# Reshaping a minibinder for a bacterial amidase

The starting design was a 66-residue minibinder that met its target with a helix, four strands and a loop. The target was an N-acetylmuramoyl-L-alanine amidase from Eubacteriales, a type of enzyme that cleaves bacterial cell walls.

Target sequence: MTMGVNCGHTIGGAGYGAVGFIKESNHTRLVGYALMEKLRAAGAKVVDCTVDKANTQAEYLVAAVALANREDLDWFISIHFNASAAHTGQGVEVYTYEGRQYQNALDVCSNIAAYGFKNRGVKAGTALYVIKNTKAKAILIEVCFCDNGQDVALYNRIGGADTIAQAILTAFTIRQ

Starting design: MTEQERLFQKGYELYKKSGKDVIEFDFKGETYTMQVNVEEEDDKDVFYFKDQYSQTSYSIERRKRR

Modelled complex:
């Protein structure tokens, strides 16, 4: 099984992630690299699709998709933390092409929500650049809202990035 | 109201006119492609918006009549 993992956003400059009670760009990498390690330990080939720098936000997205499309991936997983313009959001959600209700995507939501996060479900993400333009089956995970104090407190209390990475790994582990 | 909130309010107005769940429009010299998801609840509808960059989301609630 070949998996592409994108730690969402650049680490600085154009494409940098949301800043709330935690910095999204830092925590997408904490979760994403933990997930990559767990996937490799489980026997998967992992392609790191993370882009640390770009001249514009659009160029960052183009570069991430280019990395994903160089390989025949079974799945492309982009890791994000959410933020809302009004700072009123909370919970976990997953975006897929046309809102397709893949069992793996549903399990990401339920596994993360089982720790106490609101389950916002699997939503249509057809307009999202990495969903639209990646040739593999793609999901974009919004772990929780980085601008919501309750979400961030819960995220830290449950063990942070490692716990989230394990929950995601479990959603993609096939039992025969 | 912030600039970001104005962006999403424009998206909502266009969604109301077209009913389409993917909306493309210009705002402040940039073209946005906006994803809309609607969640129906007993007493309200919740409209979720996310831009093509996956940078920020927004939601609007509309109460149903009693």

Every structure and binding change here came from computer prediction, with nothing measured at the bench.

The binder's second strand lay along target residues Lys123 to Ala127, while its fourth paired with the backbone of target Ala83 and Ala85. From the third strand, Lys50 reached target Glu142, and the following loop met target Gln57, Leu61 and Tyr129. Each mutant was made from the running best, initially this design.

## Asn37 to Glu, Ser54 to Tyr

The first mutant had glutamate in place of Asn37 and tyrosine in place of Ser54. Asn37, on the second strand, had touched target Lys123 and hydrogen-bonded to Ala124's backbone. Ser54, in the loop, had grazed a target patch including His80, Leu128 and Leu140.

Predicted affinity was far lower, and no reliable binding pose emerged. A lost hydrogen bond or crowding by the ring could have been responsible.

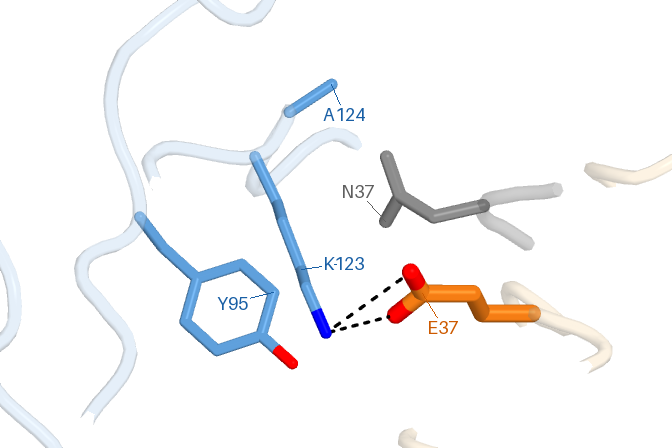
Glutamate in place of Asn37 near target Tyr95, Lys123 and Ala124, with the old side chain gray, the new one orange and target residues blue. The close-ups each come from a single predicted structure, whose polar contacts are dashed; some don't hold up in repeat predictions, and the text doesn't count them.

## Phe8 to His, Tyr53 to Met

Next came histidine in place of Phe8 and methionine in place of Tyr53. Phe8, on the helix, had rested on target Ala85, and the loop's Tyr53 on target Gln57 and Leu61.

The pair gave much lower predicted affinity. Met53 still reached target Leu61, but His8 made no lasting contact, and binder Gln52 lost its backbone bond to target Tyr129. Both helix and loop may have suffered.

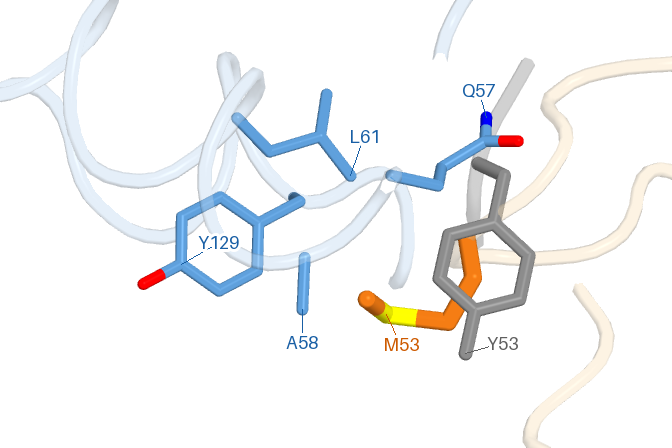
Methionine in place of Tyr53, with target Gln57, Ala58, Leu61 and Tyr129.

## Asp51 to Tyr, Thr56 to Arg

Tyrosine went in place of Asp51, a third-strand residue that brushed target Leu128, and arginine in place of Thr56, a fourth-strand residue against target Ser84 and Ala85.

Predicted affinity fell sharply. Arg56 formed a salt bridge with target Asp147, but Tyr51 gained nothing and the binder shifted, losing packing at Phe8 and Lys50. The bridge apparently could not compensate.

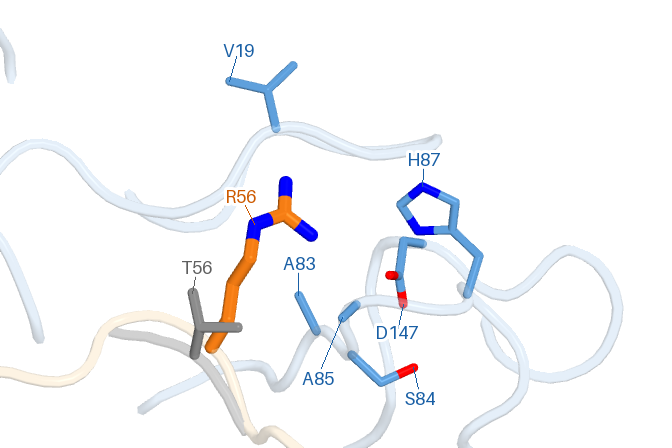
Arginine in place of Thr56, with target Ala83, Ser84, Ala85 and Asp147.

## Tyr53 to Glu, Thr56 to Phe

This mutant carried glutamate in place of Tyr53 and phenylalanine in place of Thr56, which had touched target Leu61 and Ala85, respectively.

Its predicted affinity was lower. Glu53 contacted target Gln57 but not Leu61, while Phe56 lay against target Ala18 and Ala83. A charged group is probably a poor partner for leucine, though either mutation could have hurt.

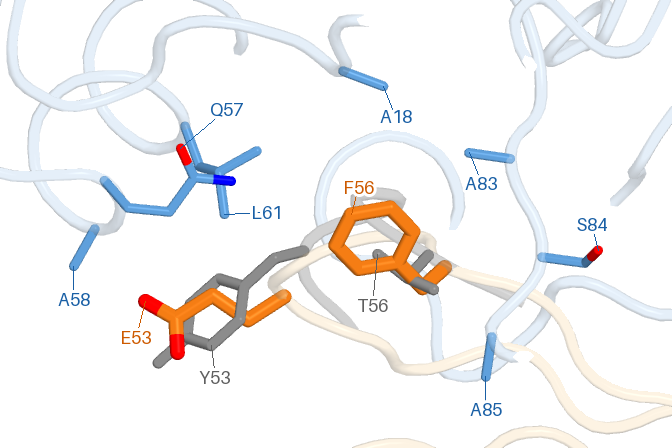
Glutamate in place of Tyr53 and phenylalanine in place of Thr56, with target Ala18, Gln57, Leu61 and Ala83.

## Phe8 to Tyr, Tyr53 to Phe

Tyrosine in place of Phe8 added a hydroxyl to the ring on target Ala85. Phenylalanine in place of Tyr53 removed one from the ring on target Gln57 and Leu61.

Predicted affinity came out lower. Phe53 kept both contacts while Tyr8 lost its hold, which hints that the helix mutation was the costly one.

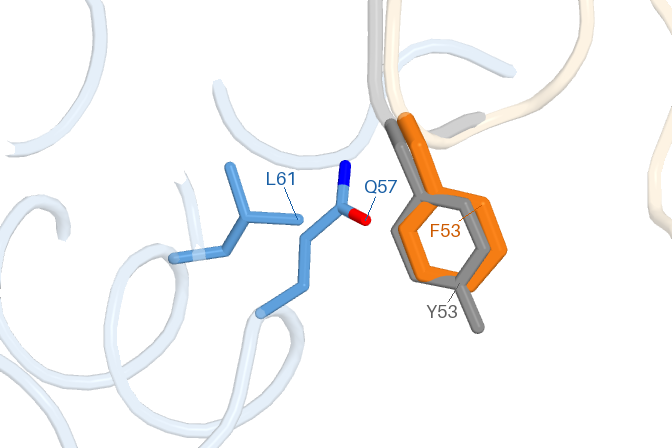
Phenylalanine in place of Tyr53, beside target Gln57 and Leu61.

## Glu5 to Ser, Lys50 to Leu, Gln52 to Met

Serine in place of Glu5 came with leucine in place of Lys50 and methionine in place of Gln52. The helix's Glu5 had touched target Ala85, Lys50 had bonded to target Asn82 and Glu142, and the loop's Gln52 had paired backbones with target Tyr129.

Predicted affinity was far lower, with no dependable pose. Leucine can make neither of lysine's polar bonds, a plausible cause that was not tested alone.

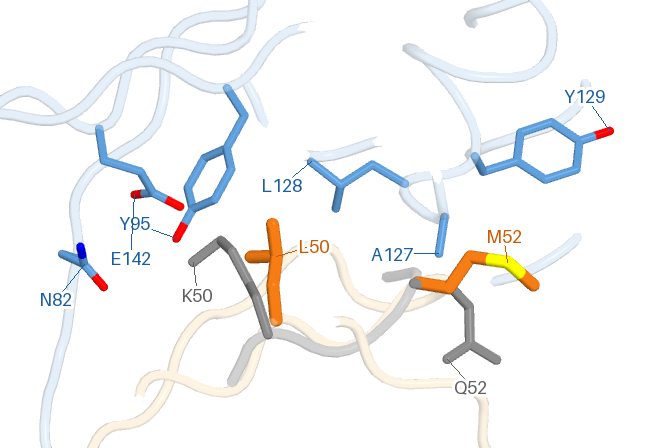
Leucine in place of Lys50 and methionine in place of Gln52, with target Asn82, Tyr129 and Glu142.

## Asn37 to Tyr, Lys50 to Asn

Tyrosine in place of Asn37 and asparagine in place of Lys50 changed the partners of target Ala124 and Glu142.

Again predicted affinity dropped steeply, and the binder's placement was uncertain. Asparagine is polar but short and neutral, so position 50 may need reach and charge, although losing Asn37 could also explain the result.

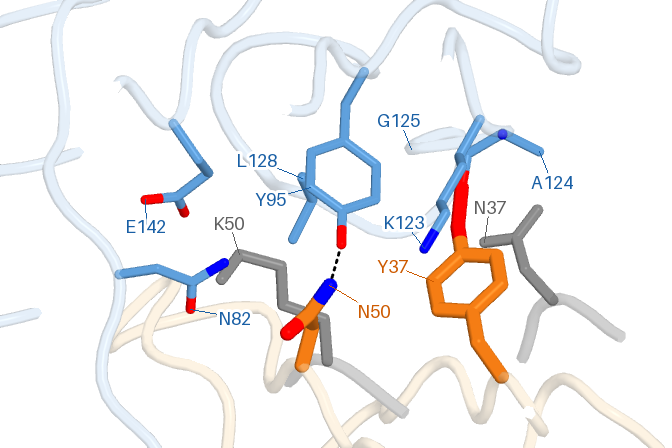
Tyrosine in place of Asn37 and asparagine in place of Lys50, with target Asn82, Ala124 and Glu142.

## Val22 to Ile, Gln55 to His, Ser57 to Val

Here isoleucine stood in place of Val22, histidine in place of Gln55 and valine in place of Ser57. Val22, on the first strand, had touched target Ala127. On the fourth, Gln55 had hydrogen-bonded to target Tyr16's backbone, and Ser57 to target Asn82, Ala83 and Ala85.

Predicted affinity was essentially unchanged, and the mutant was not kept. Ile22 met target Thr126, His55 met target His9 and Gln57, and Val57 preserved the backbone pairing. Serine's hydroxyl seemed dispensable, unless gains elsewhere masked its loss.

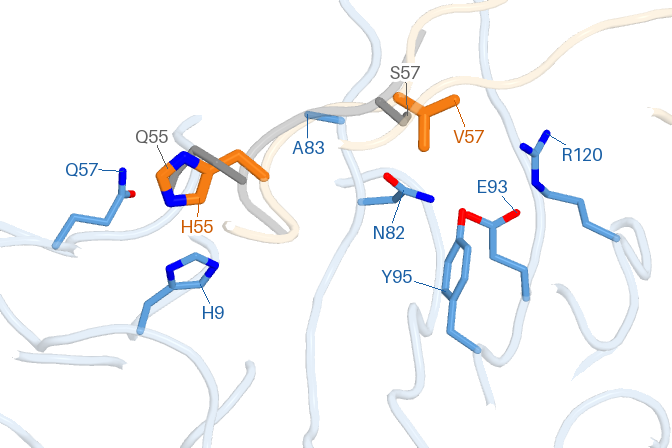
Valine in place of Ser57 and histidine in place of Gln55, with target His9, Gln57, Asn82 and Ala83.

## Glu5 to Asn, Phe8 to Gln

Asparagine in place of Glu5 and glutamine in place of Phe8 altered both helix residues resting on target Ala85.

The result was lower predicted affinity. Neither amide held a steady contact, suggesting that the helix's modest packing had been useful.

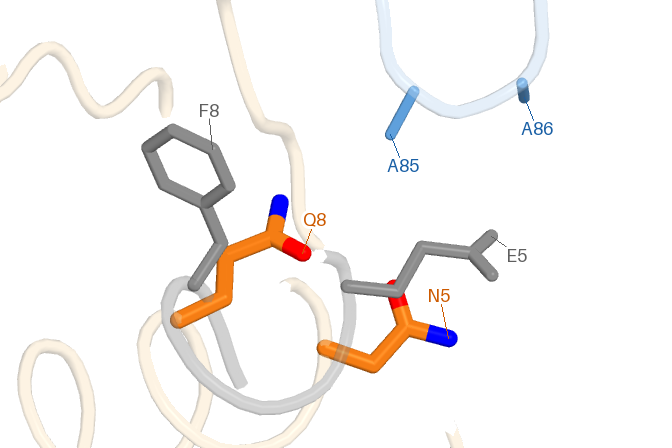
Asparagine in place of Glu5 and glutamine in place of Phe8, near target Ala85 and Ala86.

## Glu5 to Ser, Phe8 to Trp, Tyr53 to His

Serine in place of Glu5 and tryptophan in place of Phe8 revisited the contacts with target Ala85. They came with histidine in place of Tyr53, the neighbor of target Gln57 and Leu61.

Predicted affinity was much lower. His53 kept those neighbors, but Ser5 and binder Thr56 lost target Ala85, and Trp8 only skimmed it. Looser packing there may have contributed.

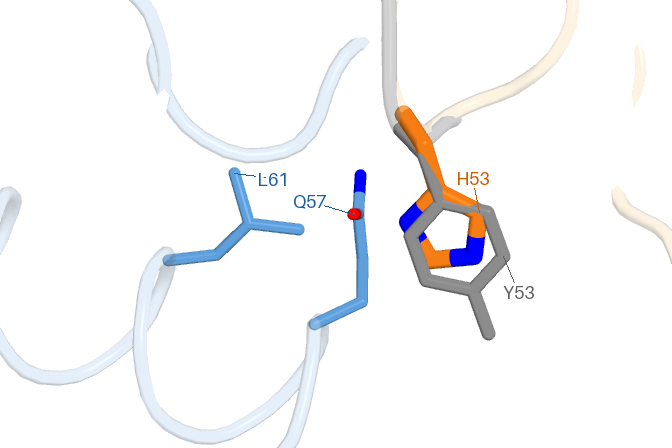
Histidine in place of Tyr53, beside target Gln57 and Leu61.

## Phe8 to Leu, Thr33 to Ser, Gln55 to Asn

Three side chains shrank, with leucine in place of Phe8, serine in place of second-strand Thr33 and asparagine in place of Gln55. They had contacted target Ala85, Ala127 and Tyr16, respectively.

This lowered predicted affinity. All three contacts faded or vanished, probably because the smaller residues fell short.

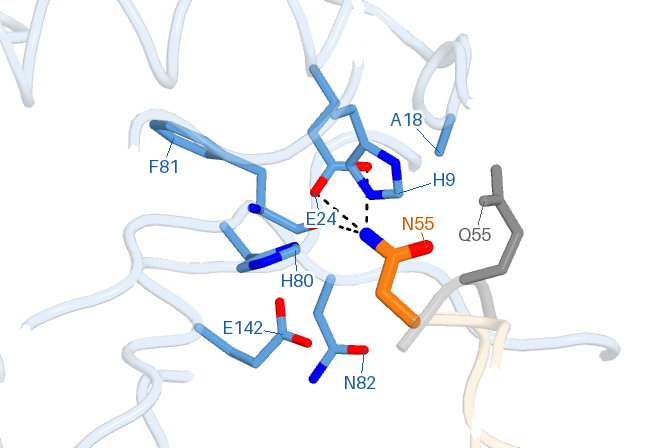
Asparagine in place of Gln55, with target His9, His80 and Asn82.

## Gln35 to Asn, Asn37 to Val, Tyr58 to Phe

Asparagine in place of Gln35 joined valine in place of Asn37 and phenylalanine in place of Tyr58. The original second-strand amides had hydrogen-bonded to the target backbone, Gln35 at Thr126 and Ala127, and Asn37 at Ala124. Fourth-strand Tyr58 had touched target Ala85.

Predicted affinity was far lower, and no convincing complex formed. Exposed backbone needs well-placed polar partners, which a shortened amide and a valine likely failed to supply.

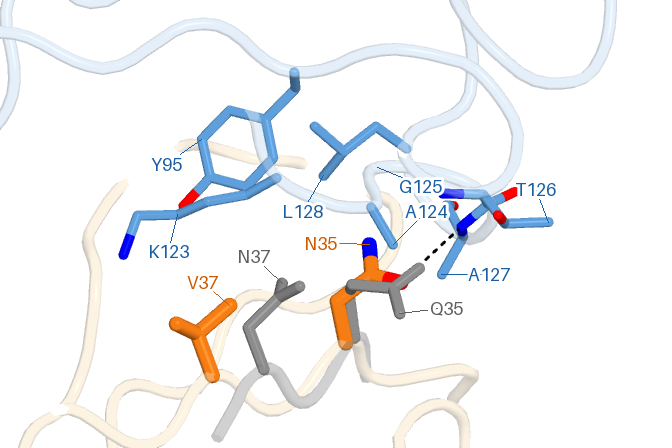
Asparagine in place of Gln35 and valine in place of Asn37, along target Lys123 to Leu128.

## Gln35 to Ile, Thr56 to Tyr, Ser57 to His

This mutant put isoleucine in place of Gln35, tyrosine in place of Thr56 and histidine in place of Ser57. Gln35 had gripped the backbone around target Ala127, and the others had lined target Ala83 to Ala85.

Much lower predicted affinity followed, without a trustworthy pose. Both flanks of the interface may have been disturbed at once.

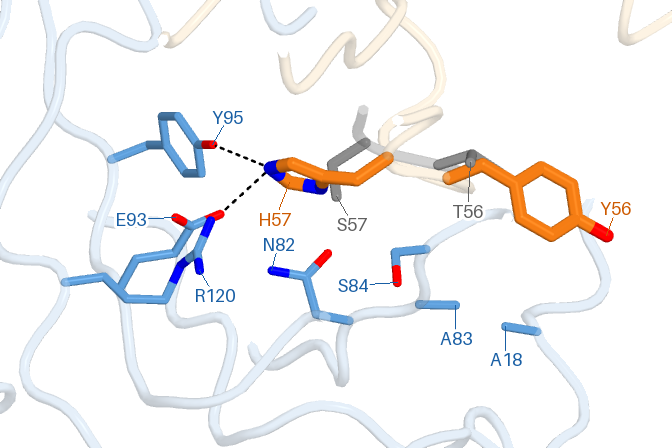
Histidine in place of Ser57 and tyrosine in place of Thr56, with target Asn82, Ala83 and Ser84.

## Gln52 to Trp, Thr56 to Phe

Tryptophan went in place of Gln52, the backbone partner of target Tyr129, and phenylalanine in place of Thr56, beside target Ser84 and Ala85.

Predicted affinity was far lower, leaving the pose unresolved. Phe56 had allowed docking in an earlier mutant, so suspicion falls on the bulky tryptophan or the combination.

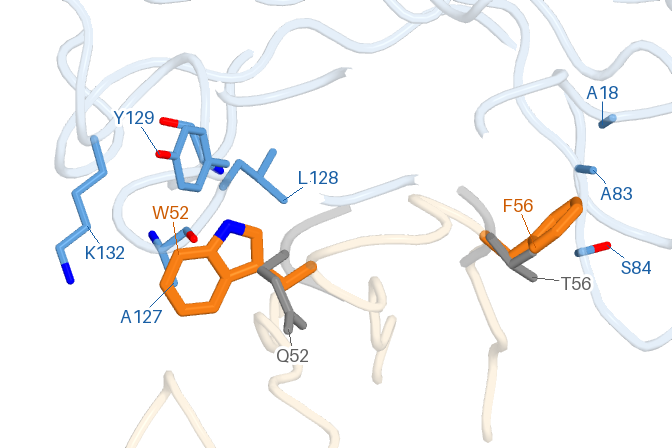
Tryptophan in place of Gln52 and phenylalanine in place of Thr56, with target Ser84, Leu128 and Tyr129.

## Tyr53 to Thr, Gln55 to Tyr

Threonine in place of Tyr53 came with tyrosine in place of Gln55. The old ring had leaned on target Gln57 and Leu61, and the glutamine had bonded to target Tyr16's backbone.

Predicted affinity was higher, and this became the running best. Tyr55 nestled against target His80, Leu128 and Leu140 and hydrogen-bonded to Val130's backbone. Thr53 still touched target Leu61, and its backbone bonded to target Gln57. Tyrosine plausibly suited a largely nonpolar patch with a polar backbone group nearby, though neither mutation was tested alone.

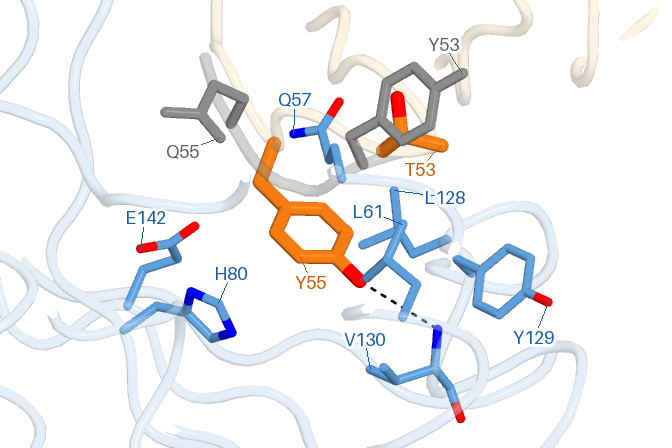
Tyrosine in place of Gln55 and threonine in place of Tyr53, with target Leu61, His80, Leu128 and Val130.

## Thr53 to Leu, Tyr58 to Phe

The new running best received leucine in place of Thr53, which contacted target Gln57 and Leu61, and phenylalanine in place of Tyr58, now against target Ala85 and Ala86.

Predicted affinity went down. Phe58 kept its contacts, and Leu53 touched target Leu61 and Tyr129 but lacked the bond to Gln57. The helix's Gln4 also left target Ala85. Those losses perhaps outweighed the added nonpolar contact.

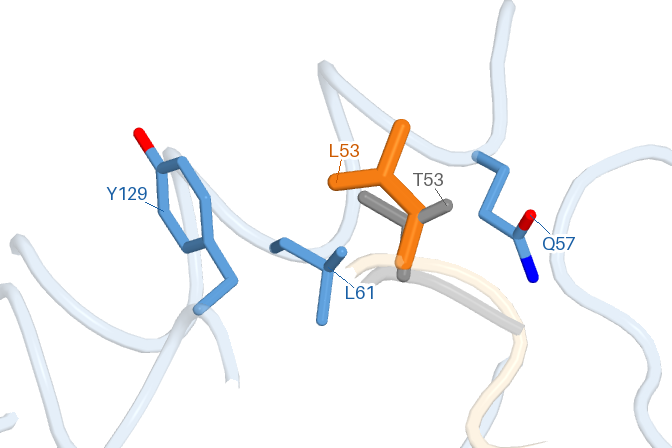
Leucine in place of Thr53, with target Gln57, Leu61 and Tyr129.

## Glu41 to Asp, Tyr48 to Trp, Ser57 to Gly

Aspartate in place of Glu41 accompanied tryptophan in place of Tyr48 and glycine in place of Ser57. Glu41, in a loop, had no stable target contact. Third-strand Tyr48 had touched target Lys123, and Ser57 had lined target Asn82 to Ala85.

With higher predicted affinity, all three mutations entered the running best. Trp48 lay against target Ser84, Lys123 and Phe145 and hydrogen-bonded to Glu93 and Tyr95. Gly57 kept the backbone pairing, and Asp41 stayed unengaged. Binder Glu39 gained a salt bridge to target Arg120, despite nearing the like-charged Glu93. The larger ring and its NH donor offer a likely, though unisolated, explanation.

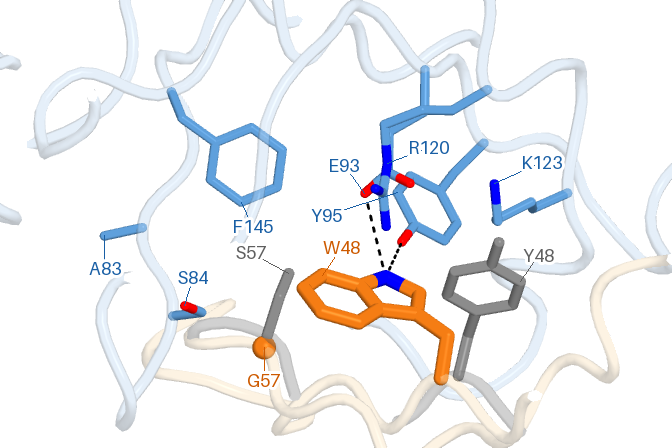
Tryptophan in place of Tyr48 and glycine in place of Ser57, with target Ser84, Glu93, Tyr95, Lys123 and Phe145.

## Gln4 to Leu, Trp48 to Met

Leucine went in place of Gln4, which touched target Ala85, and methionine in place of Trp48, the partner of target Glu93, Tyr95 and Phe145.

Predicted affinity was far lower, and the binder could not be placed reliably. Methionine lacks both the flat ring and its hydrogen-bond donor, which probably mattered, although Leu4 may share the blame.

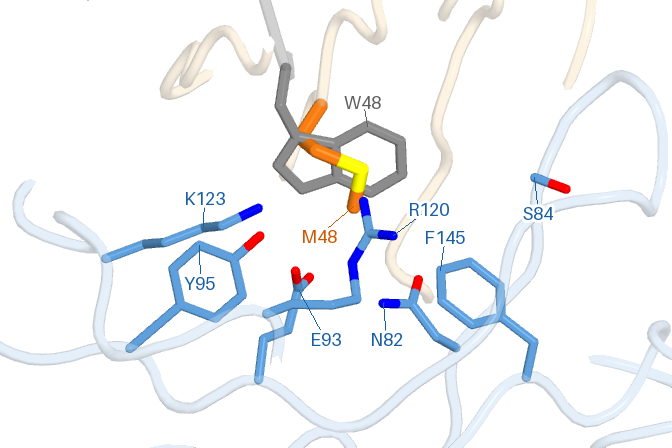
Methionine in place of Trp48, with target Glu93, Tyr95, Lys123 and Phe145.

## What this target wants from a binder

The best design overall carried Asp41, Trp48, Thr53, Tyr55 and Gly57, and its predicted affinity was far higher than the starting design's.

Final design: MTEQERLFQKGYELYKKSGKDVIEFDFKGETYTMQVNVEEDDDKDVFWFKDQTSYTGYSIERRKRR

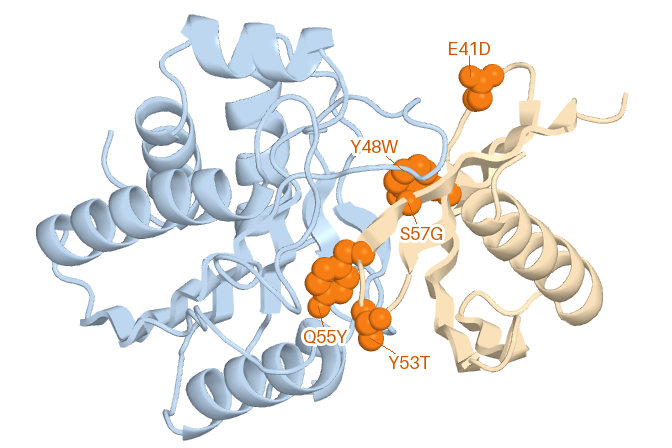
The final complex, with the target pale blue, the binder pale orange and side chains that differ from the start as orange spheres.

The predictions favored tryptophan at binder position 48, by target Glu93, Tyr95 and Phe145, and tyrosine at 55, against target His80, Leu128 and Leu140. Each combined aromatic packing with hydrogen bonding. They also favored keeping Lys50, which finally bridged target Glu93 and Glu142, and the amides Gln35 and Asn37 along the target's exposed backbone.

Around that core, the preferred design held Gln52 against target Tyr129, a compact threonine at 53, and Phe8 and Thr56 on target Ala85. Position 57 paired through its backbone whether it was serine, valine or glycine.

Because mutations always came in groups, the warnings are inferences. The predictions argued against replacing Phe8, putting bulky residues at 52 or 56, and giving up the hydrogen-bonding side chains at 35, 37, 48 and 50.